The target is the probable Fe(2+)-trafficking protein from the Terrabacteria group.

Target sequence: MSRTVHCVKLGKDLPGLEEPPFPGALGERIYENVSAEAYELWKPHLTTIINHYGLNPADPETRRMLRQEMEAFFFGQENLEADNLSPDTVQQ

Starting binder sequence: DDEEKEAAAFLIFIFKNMVEDFLKFIYKNLRSGKLGDPDIRREVRTKFRRQIRFFRNVIESLREEAQ

Here is the predicted structure of the unmutated complex.
């Protein structure tokens, strides 16, 4: 039997993830509040930003930025994206 | 420490996510019978090469930090 969550991204009750995507407060928040369907929307978004900006998540600041982007994607407003993507990280 | 463990798990999560996204693209085109299309095959090779480059860059950075 699949579990059901109230998906804050899609605004309705949907099947949730089988387990938190990673440990820690953000992973637990996603597990409790984001559906499997909404999580599938994040995957291509993540690939796009990593490839577009040439991000390397071995870098701690890059991991922090990716956590912020993930928070904004599932829980935040589009305005947070503007604040988090300052121009000083442009490639090319 | 706990922060380092969470960082490692998050990095693993990123790797998993990138792989799943690539495989989803492959599966979509396999199910639709499009993997024989030269344009789709070229895109698959491009995406695969990007994935390999990404993993290589991460591994090299981790090796340097382990020094």
């Amino acid at each position: 039997m699949s579990r059901t969550v109230h998906c804050v991204k899609l605004g309705k009750d949907l099947p949730g993830l089988e387990e938190p995507p990673f440990p820690g407060a953000l992973g637990e928040r996603i597990y409790e509040n984001v559906s499997a369907e909404a999580y599938e929307l994040w995957k291509p978004h993540l690939t796009t930003i990593i490839n577009h900006y040439g991000l390397n998540p071995a870098d701690p600041e890059t991991r922090r930025m990716l956590r912020q982007e993930m928070e904004a994607f599932f829980f935040g407003q589009e305005n947070l994206e503007a604040d988090n993507l300052s121009p000083d990280t442009v490639q090319q | 420490d706990d922060e380092e463990k969470e960082a490692a798990a998050f990095l693993i999560f990123i790797f998993k996510n990138m792989v799943e996204d690539f495989l989803k693209f492959i599966y979509k085109n396999l199910r639709s019978g499009k993997l024989g299309d030269p344009d789709i095959r070229r895109e698959v090779r491009t995406k695969f090469r990007r994935q390999i480059r990404f993993f290589r860059n991460v591994i090299e950075s981790l090796r340097e930090e382990a020094q």

All structures and binding outcomes here are computed predictions, not measurements.

Step 1. Is binding impaired by A9->E? In the binder's first helix, A9 rests against target P23.

Result: No, predicted binding is preserved. Glutamate still meets P23, and binder N17 gains a hydrogen bond to target Y39, but binder I14 and M18 lose touch with target P57 and T47, respectively. These shifts may offset each other. The parent sequence, meaning the best design so far, stays unchanged.

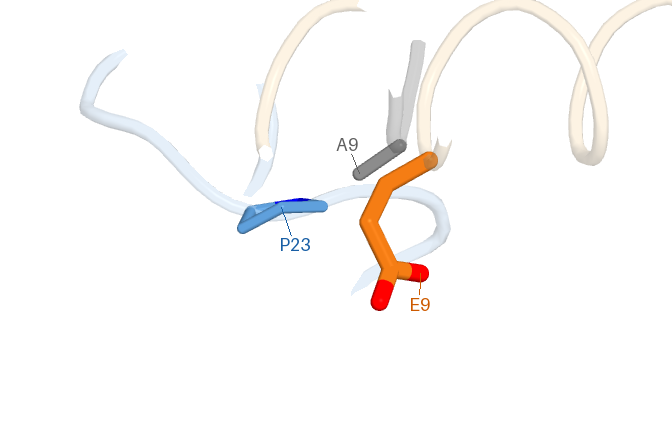
A9->E beside target P23, with the old side chain gray, the new one orange and target residues blue. The close-ups each come from a single predicted structure, whose polar contacts are dashed; the description keeps to bonds found in a majority of the models.

Step 2. Is E65->A a good or bad idea for binding? Near the end of the binder's second helix, E65 only grazes target A58 and P60.

Result: Neither, really; predicted binding holds steady. Alanine makes no lasting target contact, suggesting the glutamate contributes little directly. The mutation is not kept.

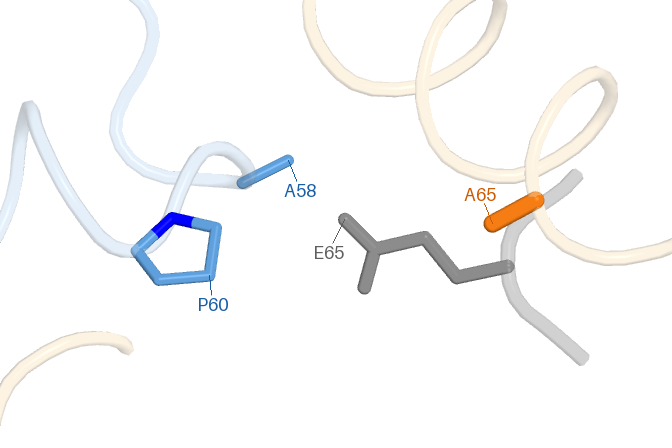
E65->A with target A58 and P60.

Step 3. Should we worry about F10->I? This first-helix phenylalanine sits against target F22, R63, L66 and R67.

Result: Yes, binding is predicted to worsen, and the mutation is dropped. The model cannot place this variant reliably. A smaller, branched side chain probably cannot span the hydrophobic residues and arginine stems as a flat ring does.

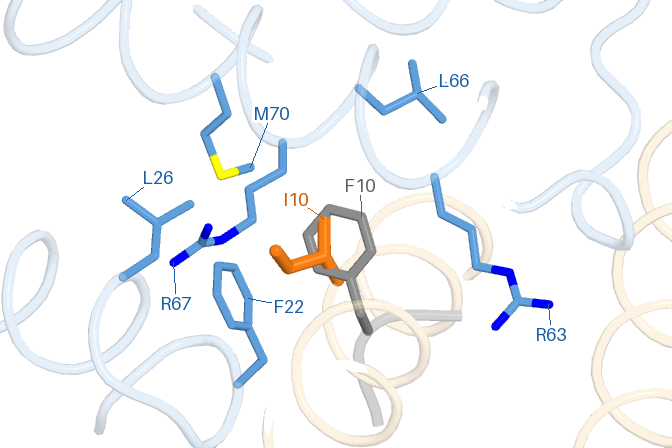
F10->I among target F22, R63, L66 and R67.

Step 4. Does V58->R hurt binding? In the second helix, V58 leans on target P57.

Result: Yes, it hurts predicted binding, so valine stays. No dependable binding arrangement emerges. Long, charged arginine is likely a poor substitute for a compact nonpolar group against the proline ring.

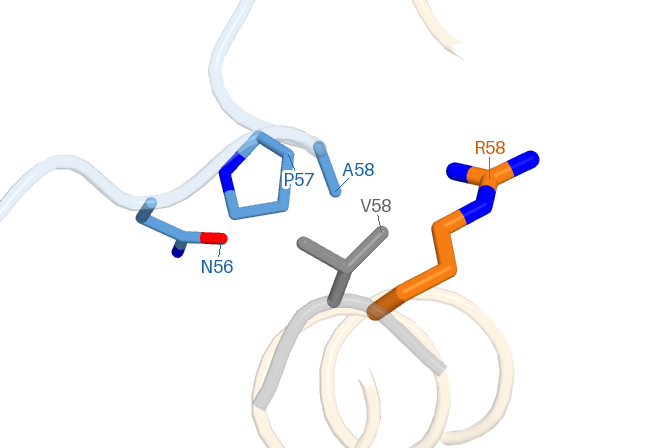
V58->R beside target N56, P57 and A58.

Step 5. Is binding impaired by I14->K? Midway along the first helix, I14 nestles against target L46 and P57.

Result: Yes, predicted binding is impaired, and isoleucine stays. The variant's position on the target is uncertain. Lysine would presumably lose isoleucine's close fit and put a charge into hydrophobic surroundings.

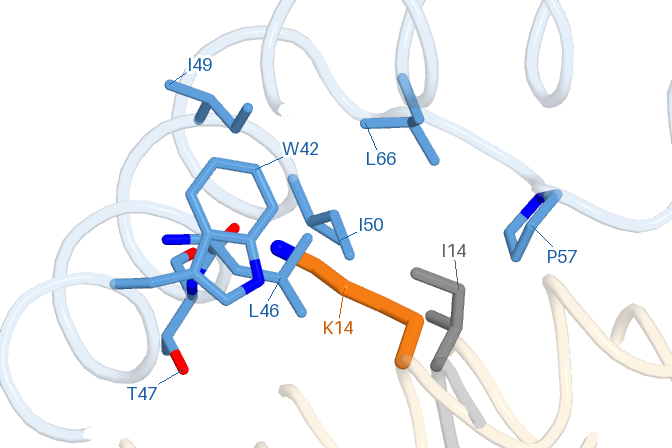
I14->K laid onto the earlier design's pose, near target L46, I50, P57 and L66.

Step 6. Is D21->E a good or bad idea? In the first helix, D21 touches target T47.

Result: A good idea, as predicted affinity rises. Glutamate contacts target K43 and P44 as well as T47. Its extra methylene probably provides the reach, while its negative charge suits the nearby lysine. This variant becomes the parent sequence.

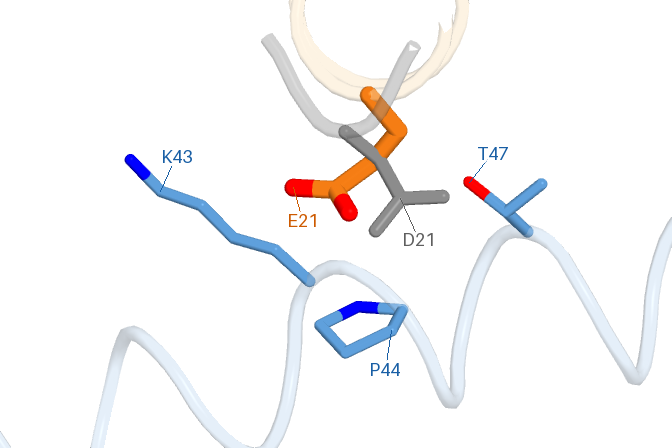
D21->E with target K43, P44 and T47.

Step 7. Is E21->F cause for concern? The newly installed glutamate lies against target K43, P44 and T47.

Result: Yes, binding is predicted to worsen sharply, so glutamate stays. The model finds no convincing placement. Since aspartate and glutamate both fare better, the site likely prefers an acidic side chain to a bulky, uncharged ring.

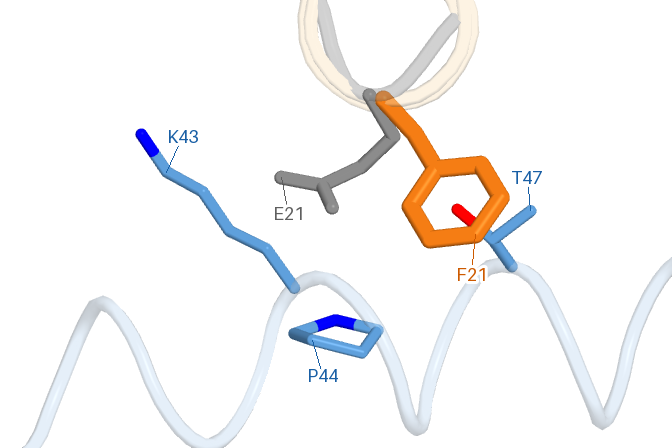
E21->F with target K43, P44 and T47.

Step 8. Does I14->M hurt binding? In the parent sequence, I14 still contacts target L46 and P57.

Result: Yes, it hurts predicted binding badly and is discarded. How this variant would dock is unclear. Methionine is nonpolar, so hydrophobicity alone seems insufficient. Both it and lysine are long and flexible, suggesting that isoleucine's compact, branched shape matters.

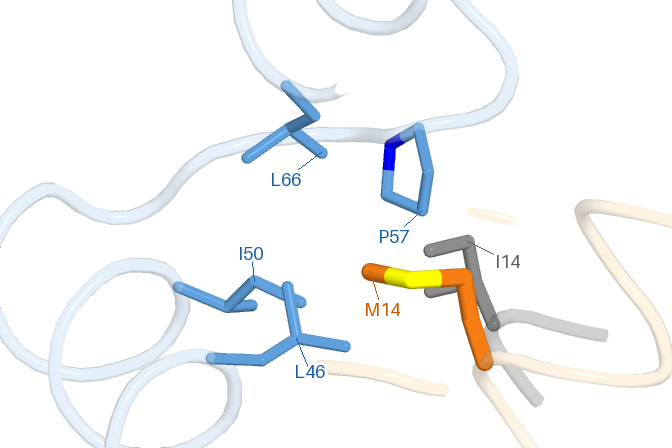
I14->M among target L46, I50, P57 and L66.

Step 9. Is binding impaired by F13->E? In the first helix, F13 contacts target F22, Y39, L46 and M70.

Result: Not at all; predicted binding is enhanced. Glutamate lies against target P21 and F22 and hydrogen-bonds to Y39. Binder A7 gains contact with target R63, while binder N17 loses hydrogen bonds to target T47 and the K43 backbone. The bond to the tyrosine hydroxyl may outweigh the lost hydrophobic contacts. This variant is the new parent sequence.

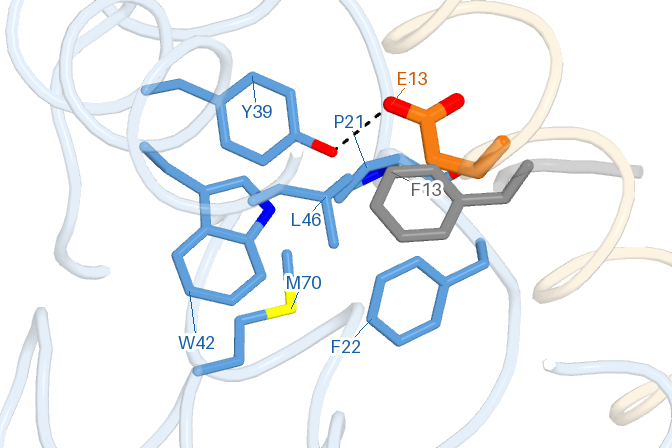
F13->E with target P21, F22, Y39, L46 and M70.

Step 10. Is M18->Q a good or bad idea? In the first helix, M18 rests on target T47 and I50.

Result: A bad idea by the model's estimate; binding drops, and methionine stays. Glutamine keeps both contacts and hydrogen-bonds to T47, while binder A7 loses target R63. The new bond probably does not repay the cost of putting a polar amide against I50.

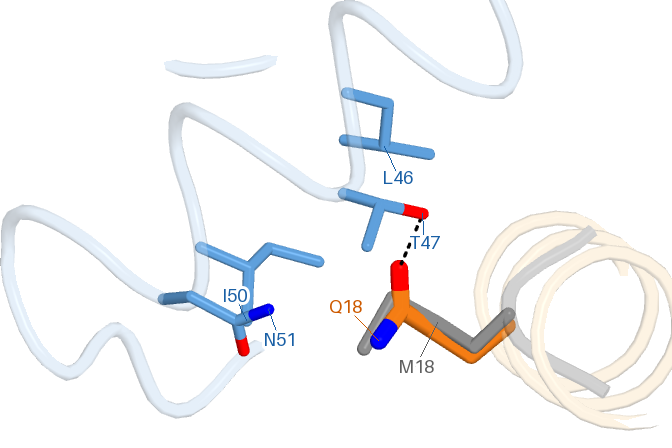
M18->Q with target L46, T47, I50 and N51.

Step 11. Should we worry about E65->V? This second-helix glutamate just brushes target A58 and P60.

Result: Yes, binding is expected to worsen, so the mutation is dropped. Valine has no stable target contact. Binder N17 gains a hydrogen bond to target Y39, but binder N57 and S61 lose theirs to target N56, and binder L62 loses target A58. Alanine is tolerated here, so valine's poorer helix-forming tendency may be unsettling this end of the helix.

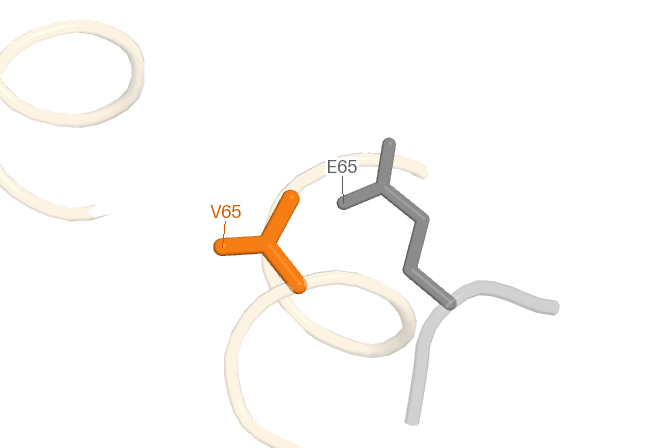
E65->V, with the old binder laid onto the new pose and no target residue close enough to draw.

Step 12. Does N57->Q hurt binding? In the second helix, N57 makes a backbone hydrogen bond with target N56.

Result: No, predicted binding is essentially unchanged. Glutamine lies against target N56 and P57 instead. Binder L11, I14 and N17 gain contacts with target R63, L66 and Y39, respectively, while I14 loses P57, M18 loses T47 and S61 loses its bond to N56. The exchange appears roughly even, and the parent sequence stands.

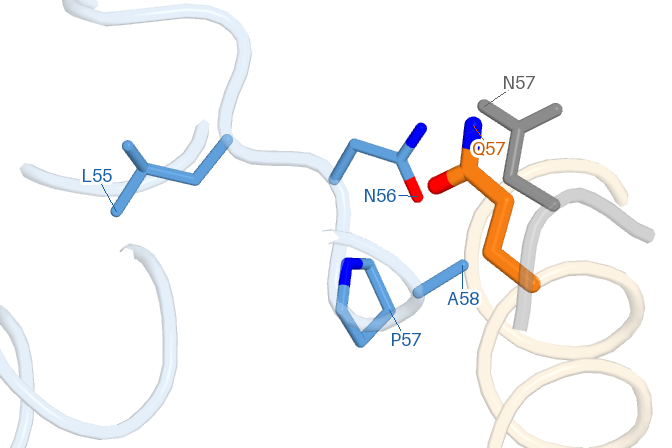
N57->Q near target N56 and P57, with the old binder laid onto the new pose.

Step 13. Is binding impaired by F54->L? From the second helix, F54 reaches both target I50 and P57.

Result: Yes, modelled binding is impaired, and phenylalanine stays. Leucine touches only P57. Binder L62 also loses target A58, though binder N17 gains a hydrogen bond to target Y39. The smaller side chain seems unable to bridge I50 and P57.

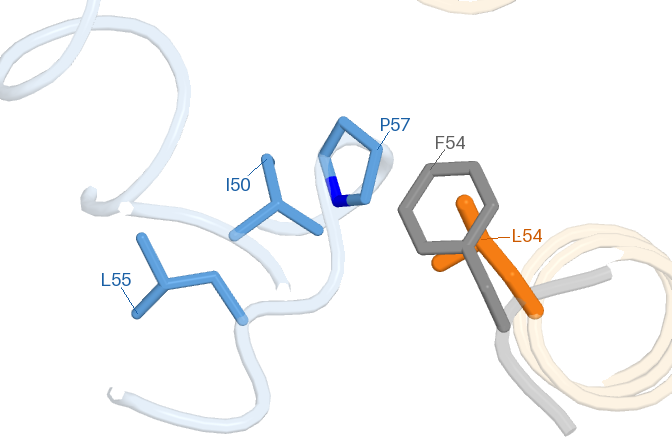
F54->L with target I50, L55 and P57.

Step 14. Is N17->Y a good or bad idea? In the first helix, N17 sits against target K43 and L46.

Result: A bad idea, as predicted binding falls, so asparagine stays. Tyrosine keeps those contacts and also touches and hydrogen-bonds to target Y39. However, binder E13 loses its own Y39 bond and its contact with target F22, and binder A7 loses target R63. The large ring may crowd out its helical neighbor E13.

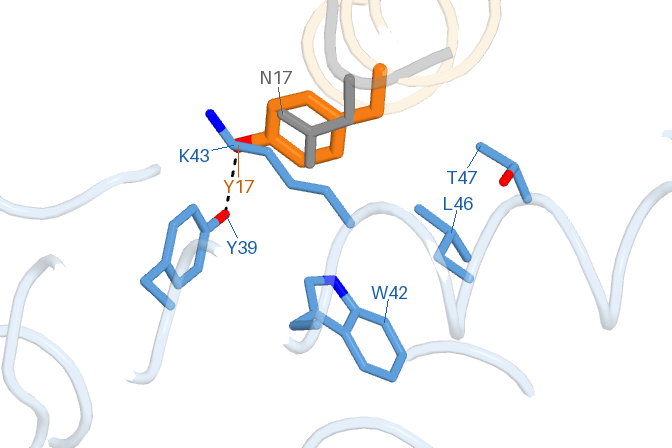
N17->Y with target Y39, K43 and L46.

Step 15. Is A7->D cause for concern? Early in the first helix, A7 touches target R63.

Result: No, it is predicted to enhance binding. Aspartate keeps that contact and forms salt bridges with both target R63 and R67, the likely source of the gain. Binder I14 and M18 also pick up target L66 and L46, respectively, and binder N17 hydrogen-bonds to target Y39. This variant becomes the parent sequence.

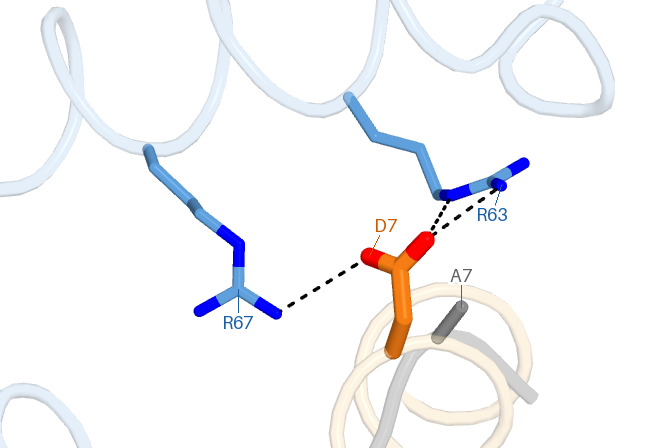
A7->D with target R63 and R67.

Step 16. Does M18->Q hurt binding in this parent sequence? M18 now contacts target L46, T47 and I50.

Result: Yes, it hurts predicted binding and is not kept. Glutamine retains these contacts and hydrogen-bonds to T47, while binder N17 loses target L46. The same outcome in two backgrounds suggests that this largely hydrophobic patch prefers a nonpolar partner.

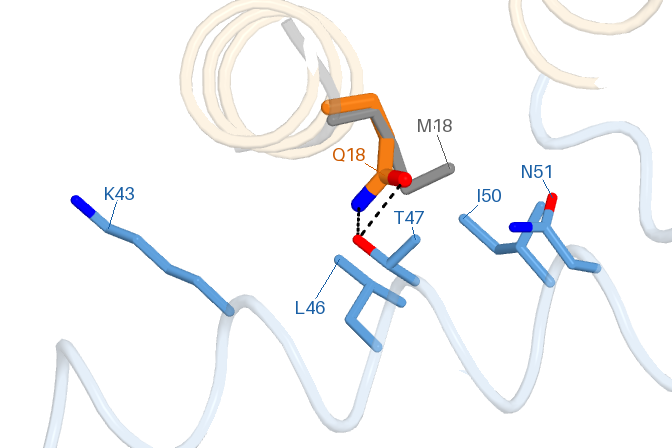
M18->Q with target L46, T47 and I50.

The best design overall carries D21->E, F13->E and A7->D. It is predicted to bind far better than the starting binder, with a confidently modelled interface.

Final binder sequence: DDEEKEDAAFLIEIFKNMVEEFLKFIYKNLRSGKLGDPDIRREVRTKFRRQIRFFRNVIESLREEAQ

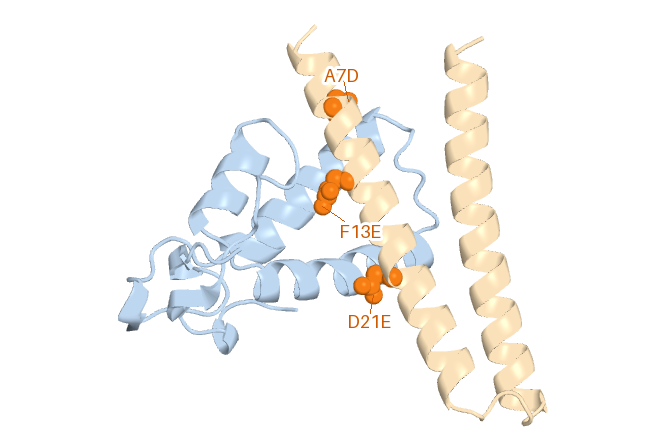
The final complex, with the target pale blue, the binder pale orange and the side chains that differ from the start as orange spheres.

For this target, the predictions favor a closely fitted hydrophobic center. That means aromatic rings at binder position 10, against target F22, L66 and the arginine stems, and at position 54, across target I50 and P57. It also means branched isoleucine at 14, nonpolar methionine at 18 and compact valine at 58.

Around that center, the predictions favor acidic binder residues with specific partners: aspartate at 7 for target R63 and R67, glutamate at 13 for target Y39, and glutamate at 21 for target K43 and P44. Asparagine at 17 can share Y39 with E13. Binder positions 9 and 57 tolerate the mutations tried, and 65 tolerates alanine.

The changes to avoid, by these predictions, are shrinking the rings at 10 and 54, putting long or polar side chains at 14 and 58, placing glutamine at 18, adding bulky rings at 17 or 21, and using valine at 65.